# Editing a minibinder against a NIPSNAP domain protein

The binder covered a stretch of β-strands on the target, along with the neighbouring helix and loops. This surface offered exposed backbone for hydrogen bonding, aromatic and aliphatic side chains, and a few charges. The target was a NIPSNAP domain-containing protein from a marine sediment metagenome, and the binder was a helical protein of 83 residues.

Target sequence: MVVYMLTVWYPFNKAQEVTNIVSKYTTFPDFITKWRVFGTAAGKKGVKSYNLIYVQDDKTAEATAYIVRLQQEFTDAVDGYTYKVEILLSMSDMQKAQAVKL

Starting binder sequence: QNFAEDFKEQTKEQIPLLKEFLKQKGIDFDKAKKAVKSEAKSLFELLLLIQKRAFQDNEELADEFLKYMMKKTGESDFLFLHQ

Predicted starting complex, target first:
């Protein structure tokens, strides 16, 4: 299981536009097994959300392409929308990394 | 699995977490909710509008609430690795 962190920022006055786009996506490809959304709003930057995206181990190329393509739609449609994508390491991943011979 | 339904359920779970967090911070959740309820077009927008009213310009409180939600929903492994 691979976990992505998608961090998203957009102006508060764009929140309905973002929500309207989200409502179009009722299913994801099968290799995305879970998508958790945590949104906040405060002060000058507007909305910030953390998105934890759970992906099948052997599907990272497909998942990265899908996530970035989806974020392009939001970025194109919503002025001030920006994002960052990161891969998170689990304790299992850290154990595998310790076994790698350099 | 239907993402739109999952998103609604996640938002429903997060509203009580916001109430609990605001209580711990001494901020009146019910007053904030009452002030913004008529403006909200979705449950997610309601969650955000309450936060905007309650946190005002305090971005640190908003970041604390983000971390609070992730801890309470069992995503604490991520918080450990991200720190």
């Amino acid at each position: 299981m691979v976990v992505y962190m998608l961090t998203v920022w957009y102006p508060f006055n764009k929140a309905q536009e973002v929500t309207n786009i989200v409502s179009k996506y009722t299913t994801f490809p099968d290799f995305i097994t879970k998508w958790r959304v945590f949104g906040t709003a405060a002060g000058k930057k507007g909305v910030k959300s953390y998105n934890l995206i759970y992906v099948q181990d052997d599907k990272t190329a497909e998942a990265t392409a899908y996530i970035v393509r989806l974020q392009q739609e939001f970025t194109d449609a919503v002025d001030g929308y920006t994002y960052k994508v990161e891969i998170l390491l689990s304790m299992s991943d850290m154990q595998k990394a310790q076994a790698v011979k350099l | 699995q239907n993402f739109a339904e999952d998103f609604k359920e996640q938002t429903k779970e997060q509203i009580p977490l916001l109430k609990e967090f605001l209580k711990q911070k001494g901020i009146d959740f019910d007053k904030a909710k009452k002030a913004v309820k008529s403006e909200a077009k979705s449950l997610f927008e309601l969650l955000l509008l309450i936060q905007k009213r309650a946190f005002q310009d305090n971005e640190e409180l908003a970041d604390e609430f983000l971390k609070y939600m992730m801890k309470k929903t069992g995503e604490s492994d991520f918080l450990f690795l991200h720190q």

All structures and binding outcomes here were computed, not measured. Each mutant was made from, and compared with, the best design up to that point, called the baseline. Edited positions always belong to the binder.

## Mutant 1

The edits were K to M at position 52, A to H at 62 and T to W at 73. The old residues had respectively met the target's F12, grazed its T40 to A42, and rested on its F38. The mutant was predicted to perform far worse than the baseline.

The histidine hydrogen-bonded to the target's T40 and A41, and the tryptophan reached its R36, but binder contacts with its Q16 and G43 disappeared. The larger side chains may have crowded the interface.

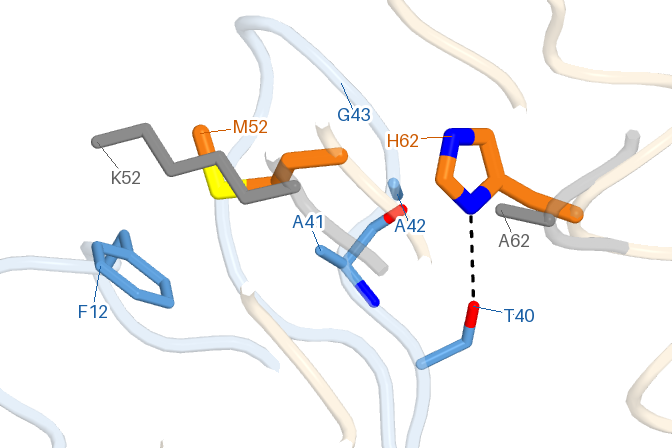
The edits A to H at 62 and K to M at 52 near the target's F12 and T40 to G43, with old side chains gray, new ones orange and target residues blue. In every panel, a dashed line is a polar contact in that particular model; the description keeps to bonds found in a majority of the models.

## Mutant 2

This mutant changed F to Y at position 3, A to S at 4 and F to L at 44. The binder's F3 had nestled among the target's V22, F28, W35 and V37, its A4 had skimmed Y25, and its F44 had covered G39. Predicted recognition of the target was intact.

The tyrosine traded the target's V37 for Y25, and the leucine left its G39. Neither phenylalanine seemed indispensable.

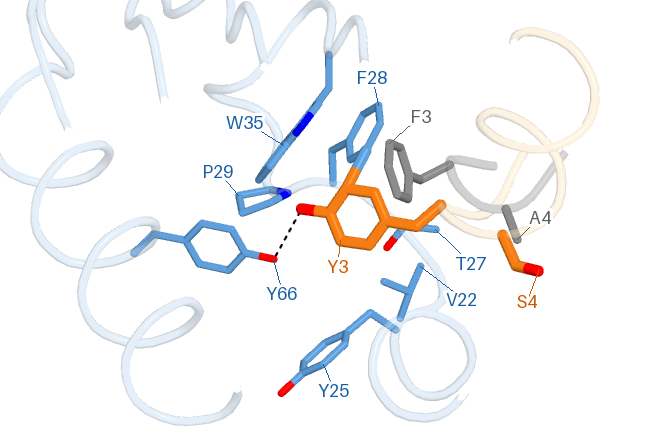
The edits F to Y at 3 and A to S at 4 near the target's V22, Y25, F28 and W35.

## Mutant 3

Here F to Y at position 3, in that same hydrophobic patch, came with M to L at 69, which had leaned on the target's F38. Modelled binding suffered.

Both residues kept their partners, so the contacts did not explain the loss. Since the tyrosine had been tolerated in mutant 2, suspicion fell on the branched leucine.

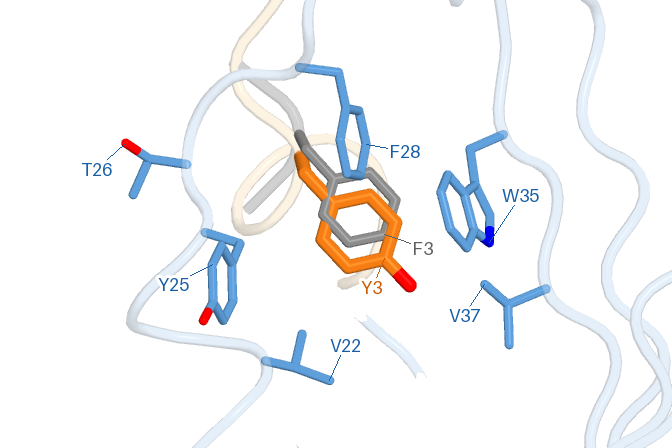
The edit F to Y at 3 among the target's V22, F28, W35 and V37.

## Mutant 4

The edits were D to S at position 57, a loop residue against the target's G43, and M to I at 69, against its F38. In predicted binding, the advantage went to the baseline.

The isoleucine still met the target's F38, but the serine drew back and nearby contacts with its F12 and G43 vanished. Methionine's flexible chain may have fitted the ring better than a branched one.

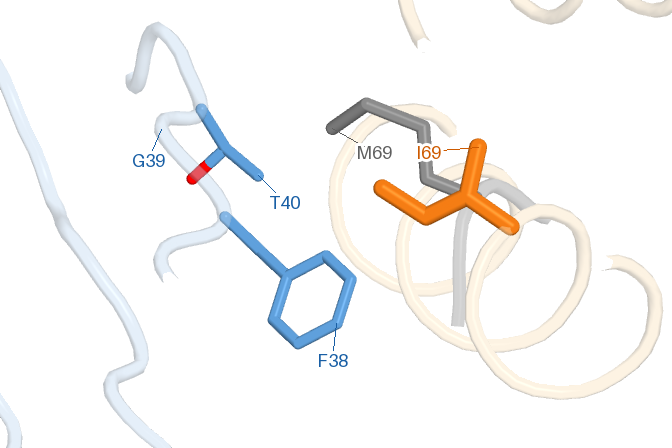
The edit M to I at 69 beside the target's F38, G39 and T40.

## Mutant 5

This mutant combined F to V at position 44, over the target's G39, with D to N at 63, which had only brushed its K48. Computed binding was about unchanged.

Neither new residue held a lasting contact, suggesting that the originals had contributed little.

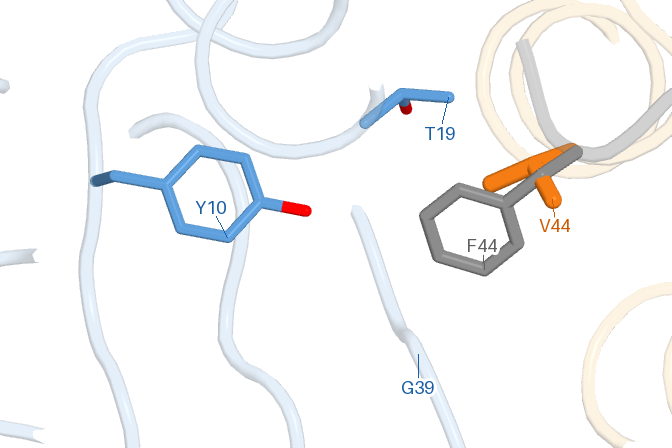
The edit F to V at 44 near the target's Y10, T19 and G39.

## Mutant 6

The edits were F to Y at position 44, over the target's G39, and E to V at 45, which had hardly reached its Q16. The pair was predicted to benefit binding, and this mutant became the baseline.

The tyrosine stayed on the target's G39, while the valine settled against its A15 and Q16. The binder's F7 also gained the target's V22. Replacing a loosely engaged charge with a compact hydrophobic group plausibly helped, though neither edit was tested alone.

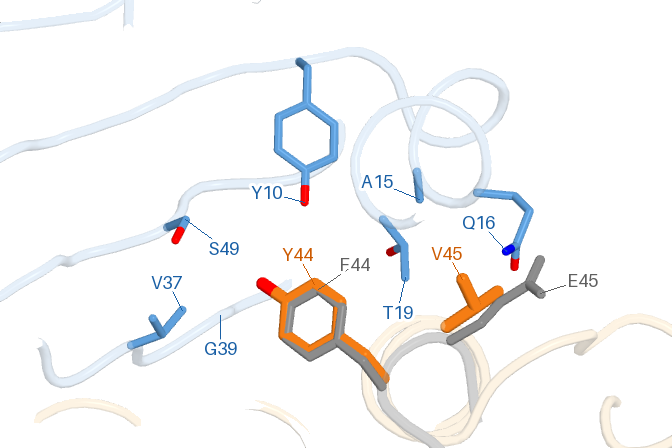
The edits F to Y at 44 and E to V at 45 by the target's A15, Q16, T19 and G39.

## Mutant 7

This mutant changed D to E at position 57, at the fringe of the target's G43 and K44, and E to Y at 59, against its A42. It was predicted to perform far worse than the baseline.

The glutamate lost touch, while the tyrosine spread over the target's A42 to K44 and hydrogen-bonded to the backbone. The binder's tail lost contact with the target's M5, Y50 and L52. The ring may have won local contacts at the expense of overall fit.

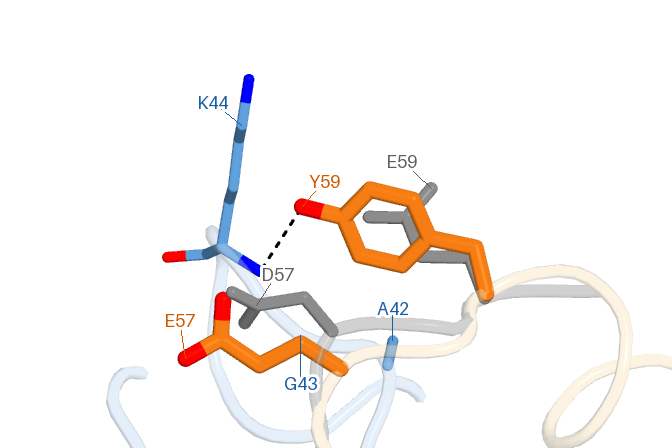
The edits E to Y at 59 and D to E at 57 by the target's A42, G43 and K44.

## Mutant 8

The edits were Q to Y at position 56, E to I at 59 and E to Q at 75. The first two sites had adjoined the target's G43 and A42, while the third had formed salt bridges with its K34 and R36. Predicted recognition was poorer.

The tyrosine made a backbone hydrogen bond with the target's G43, and the isoleucine scarcely reached its A42. The glutamine kept a hydrogen bond to the target's Y54 but could not form salt bridges, a likely cost.

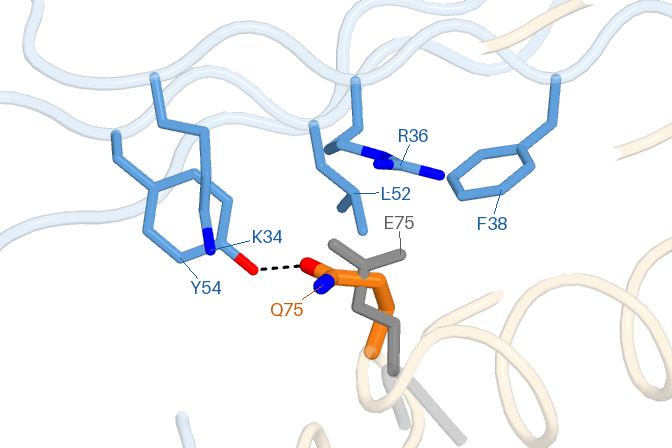
The edit E to Q at 75 near the target's K34, R36, L52 and Y54.

## Mutant 9

Here the edits were F to A at position 7, Q to E at 14 and Q to E at 51. The phenylalanine had covered the target's V22 and V37, and the glutamines had hydrogen-bonded to its backbone, 14 at V37 and 51 at G39 and A41. Modelled binding suffered greatly.

The alanine made no lasting contact, and the bonds to the target's V37 and G39 were lost, although the glutamate at 51 bonded to its T40 and A41. Glutamate cannot donate to a backbone carbonyl as glutamine does, so lost bonds and lost packing probably both mattered.

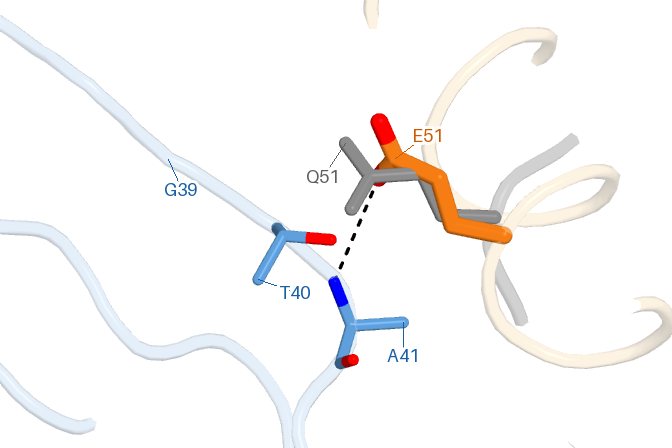
The edit Q to E at 51 beside the target's G39, T40 and A41.

## Mutant 10

This mutant changed Q to Y at position 10, which had hydrogen-bonded to the backbone of the target's W35 and V37, and Y to A at 44, over its G39. The prediction favored the baseline by a wide margin.

The new tyrosine lay on the target's W35 and R36 without those bonds, and the alanine left its G39. Because smaller residues at 44 had been tolerated, the glutamine was the likelier loss.

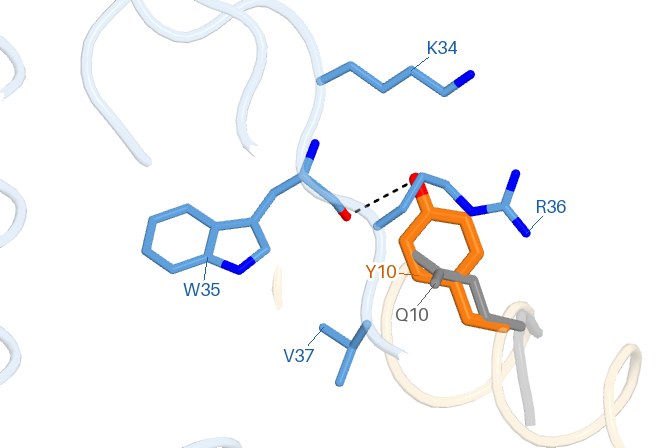
The edit Q to Y at 10 along the target's K34 to V37.

## Mutant 11

The edits were L to P at position 48, D to N at 57 and L to V at 81. The old residues had respectively covered the target's G39, T40 and V47, skimmed its G43 and K44, and met its L88 and L89. Computed binding was sharply reduced.

The proline touched the target's F12 and V47, the asparagine met its G43, and the valine disengaged. Proline lacks a backbone NH and may have distorted the binder's third helix.

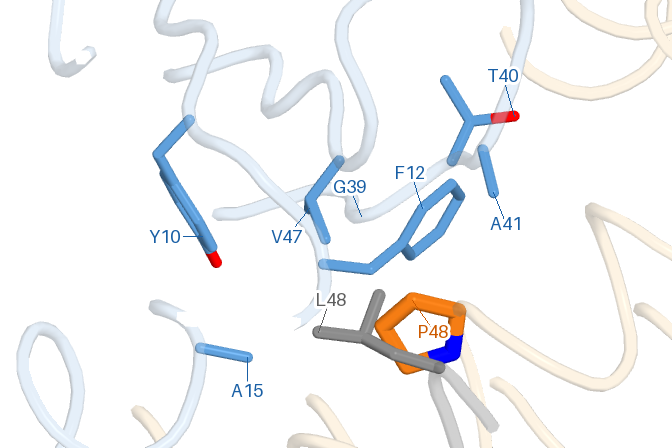
The edit L to P at 48 among the target's F12, G39, T40 and V47.

## Mutant 12

This mutant changed S to N at position 42, A to S at 62 and L to V at 66. The serine had grazed the target's Q16 and T19, the alanine had grazed its T40 and A41, and the leucine had rested on its F38 and Y50. The set was predicted to benefit binding, and it became the baseline, retaining the edits of mutant 6.

The asparagine hydrogen-bonded to the target's Q16 and T19, the new serine bonded to its T40 and A41 backbone, and the valine kept its Y50. Small polar groups may have filled gaps without crowding, but credit could not be divided.

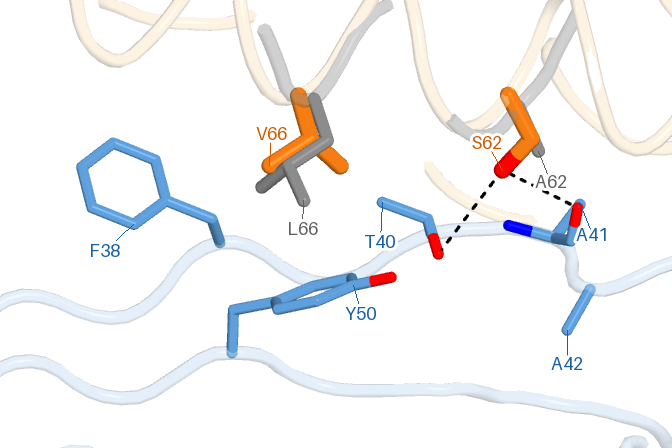
The edits L to V at 66 and A to S at 62 near the target's F38, T40, A41 and Y50.

## Mutant 13

The edits were D to N at position 6, S to K at 38 and L to N at 81, none of which had held a steady target contact in this baseline. The mutant was predicted to perform on par with it.

Only the asparagine at 6 engaged, bonding to the backbone of the target's W35, while the binder's F3 shifted off the target's V22 and V37. Gains and losses may have cancelled.

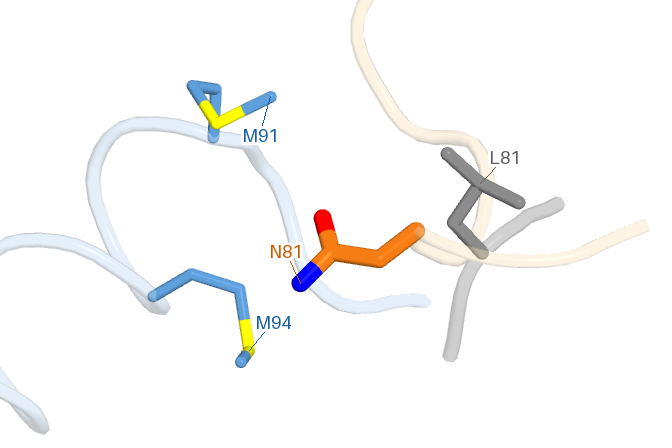
The edit L to N at 81 with the target's M91 and M94.

## Mutant 14

This mutant changed Q to W at position 10, K to R at 41 and Q to Y at 51. The glutamines had bonded to the target's backbone, 10 at W35 and V37 and 51 at G39 and A41, and the lysine had met its Q16. Predicted recognition was much poorer.

The arginine kept the target's Q16, but the tryptophan made no hydrogen bonds and the tyrosine kept only the one to its G39. Bulky rings appeared to be poor substitutes for amides along this strand.

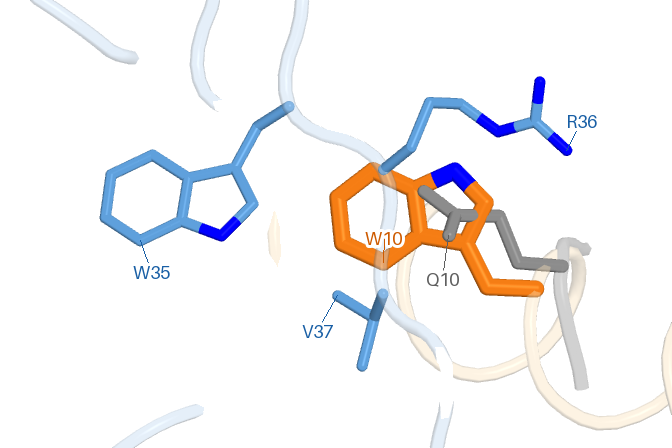
The edit Q to W at 10 beside the target's W35, R36 and V37.

## Mutant 15

The edits were N to Q at position 2, which had shared a backbone hydrogen bond with the target's T26, and M to F at 69, against its F38. Modelled binding suffered badly.

The glutamine lost that bond, while the phenylalanine still met the target's F38. Every replacement at 69 had accompanied a predicted loss, hinting at a need for methionine's shape, though none was isolated.

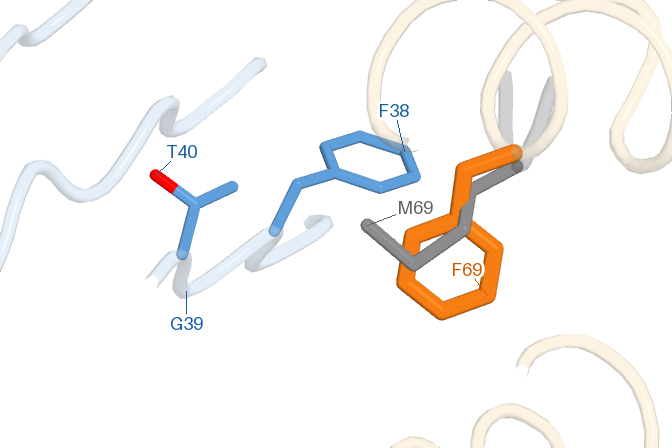
The edit M to F at 69 beside the target's F38, G39 and T40.

## Mutant 16

Here D to V at position 63, at the edge of the target's Y50, came with M to I at 70, against its F38, Y50 and L52. Predicted binding was a tie.

The valine stayed peripheral and the isoleucine kept only the target's F38. This methionine seemed more replaceable than its neighbour.

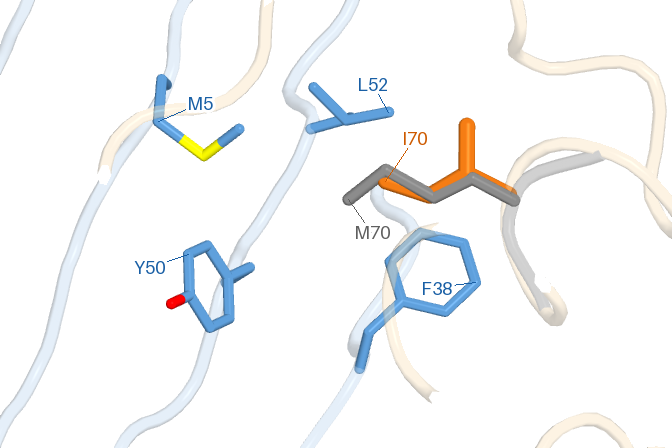
The edit M to I at 70 near the target's M5, F38, Y50 and L52.

## Mutant 17

The edits were V to N at position 45, against the target's A15, and S to L at 62, which had hydrogen-bonded to its T40 and A41. Computed binding was reduced.

The asparagine disengaged, the leucine pressed on the target's A41 and A42 without hydrogen bonds, and binder contacts with its T19 were lost. Either lost hydrophobic contact at 45 or excess bulk at 62 could have been responsible.

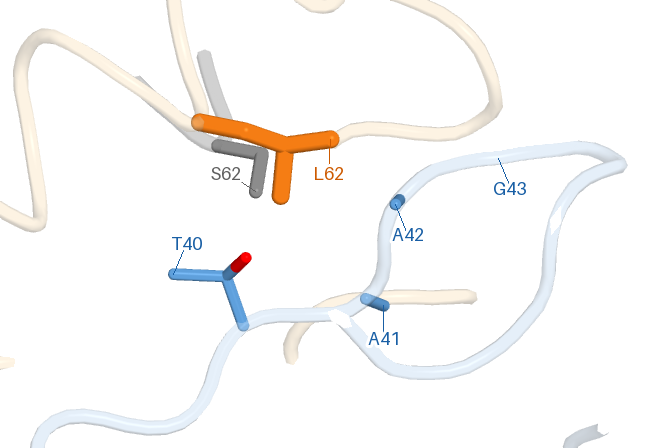
The edit S to L at 62 beside the target's T40 to G43.

## Mutant 18

This mutant changed D to E at position 57, E to G at 59 and D to N at 63. These had respectively met the target's G43, met its A42 and brushed its Y50. The set was predicted to be neutral.

The glutamate extended to the target's K44, the glycine lost contact and the asparagine stayed peripheral. Tolerance of glutamate at 57 here pointed to the tyrosine at 59 as the likelier problem in mutant 7.

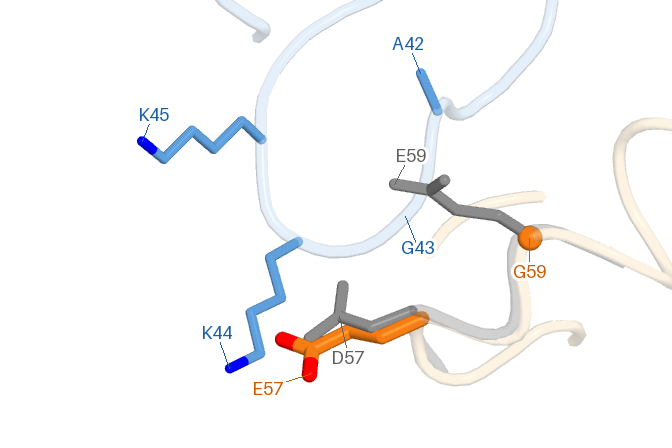
The edits D to E at 57 and E to G at 59 by the target's A42 to K45.

## Mutant 19

The edits were Q to N at position 1, S to A at 62 and H to W at 82. The glutamine had skimmed the target's T26 to F28, the serine had bonded to its T40 and A41, and the histidine had bonded to its E86. The mutant was predicted to perform on par with the baseline.

The asparagine stayed peripheral, and the hydrogen bonds at 62 and 82 disappeared. Small size therefore seemed to matter more at 62 than hydrogen bonding.

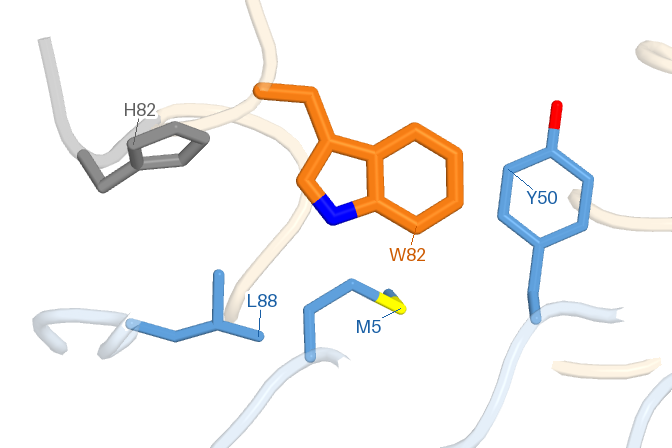
The edit H to W at 82 with the target's M5, Y50 and L88, showing the old binder laid onto the new pose.

## The best design

Mutant 12 was the best overall, with a confidently modelled interface and predicted binding far better than the start. It carried S to N at position 42, F to Y at 44, E to V at 45, A to S at 62 and L to V at 66.

Final binder sequence: QNFAEDFKEQTKEQIPLLKEFLKQKGIDFDKAKKAVKSEAKNLYVLLLLIQKRAFQDNEELSDEFVKYMMKKTGESDFLFLHQ

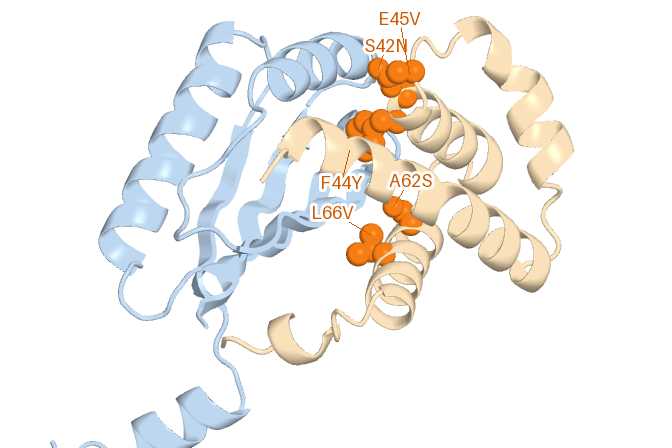
The whole final complex, with the target pale blue, the binder pale orange and side chains that differ from the start as orange spheres.

## What the target wanted from a binder

Edits always came in groups, so these preferences were inferences. The predictions favored glutamines at binder positions 10, 14 and 51, bonding to the target's backbone from W35 to A41. They also favored aromatic residues at 3 and 7 on the patch around the target's V22 and V37, leucine at 48 over its G39 and V47, methionine at 69 on its F38, and glutamate at 75 by its K34 and R36.

Against the target's helix, the favored combination was asparagine at 42, tyrosine at 44 and valine at 45. Position 62 suited serine or alanine, and valine served at 66. Positions 63, 70 and 82 tolerated the changes tried.

The predictions disfavored rings in place of the glutamines at 10 and 51, bulk at 59 or 62, proline at 48, and leucine, isoleucine or phenylalanine at 69. Extra local contacts often came with poorer predicted binding when the rest of the interface shifted.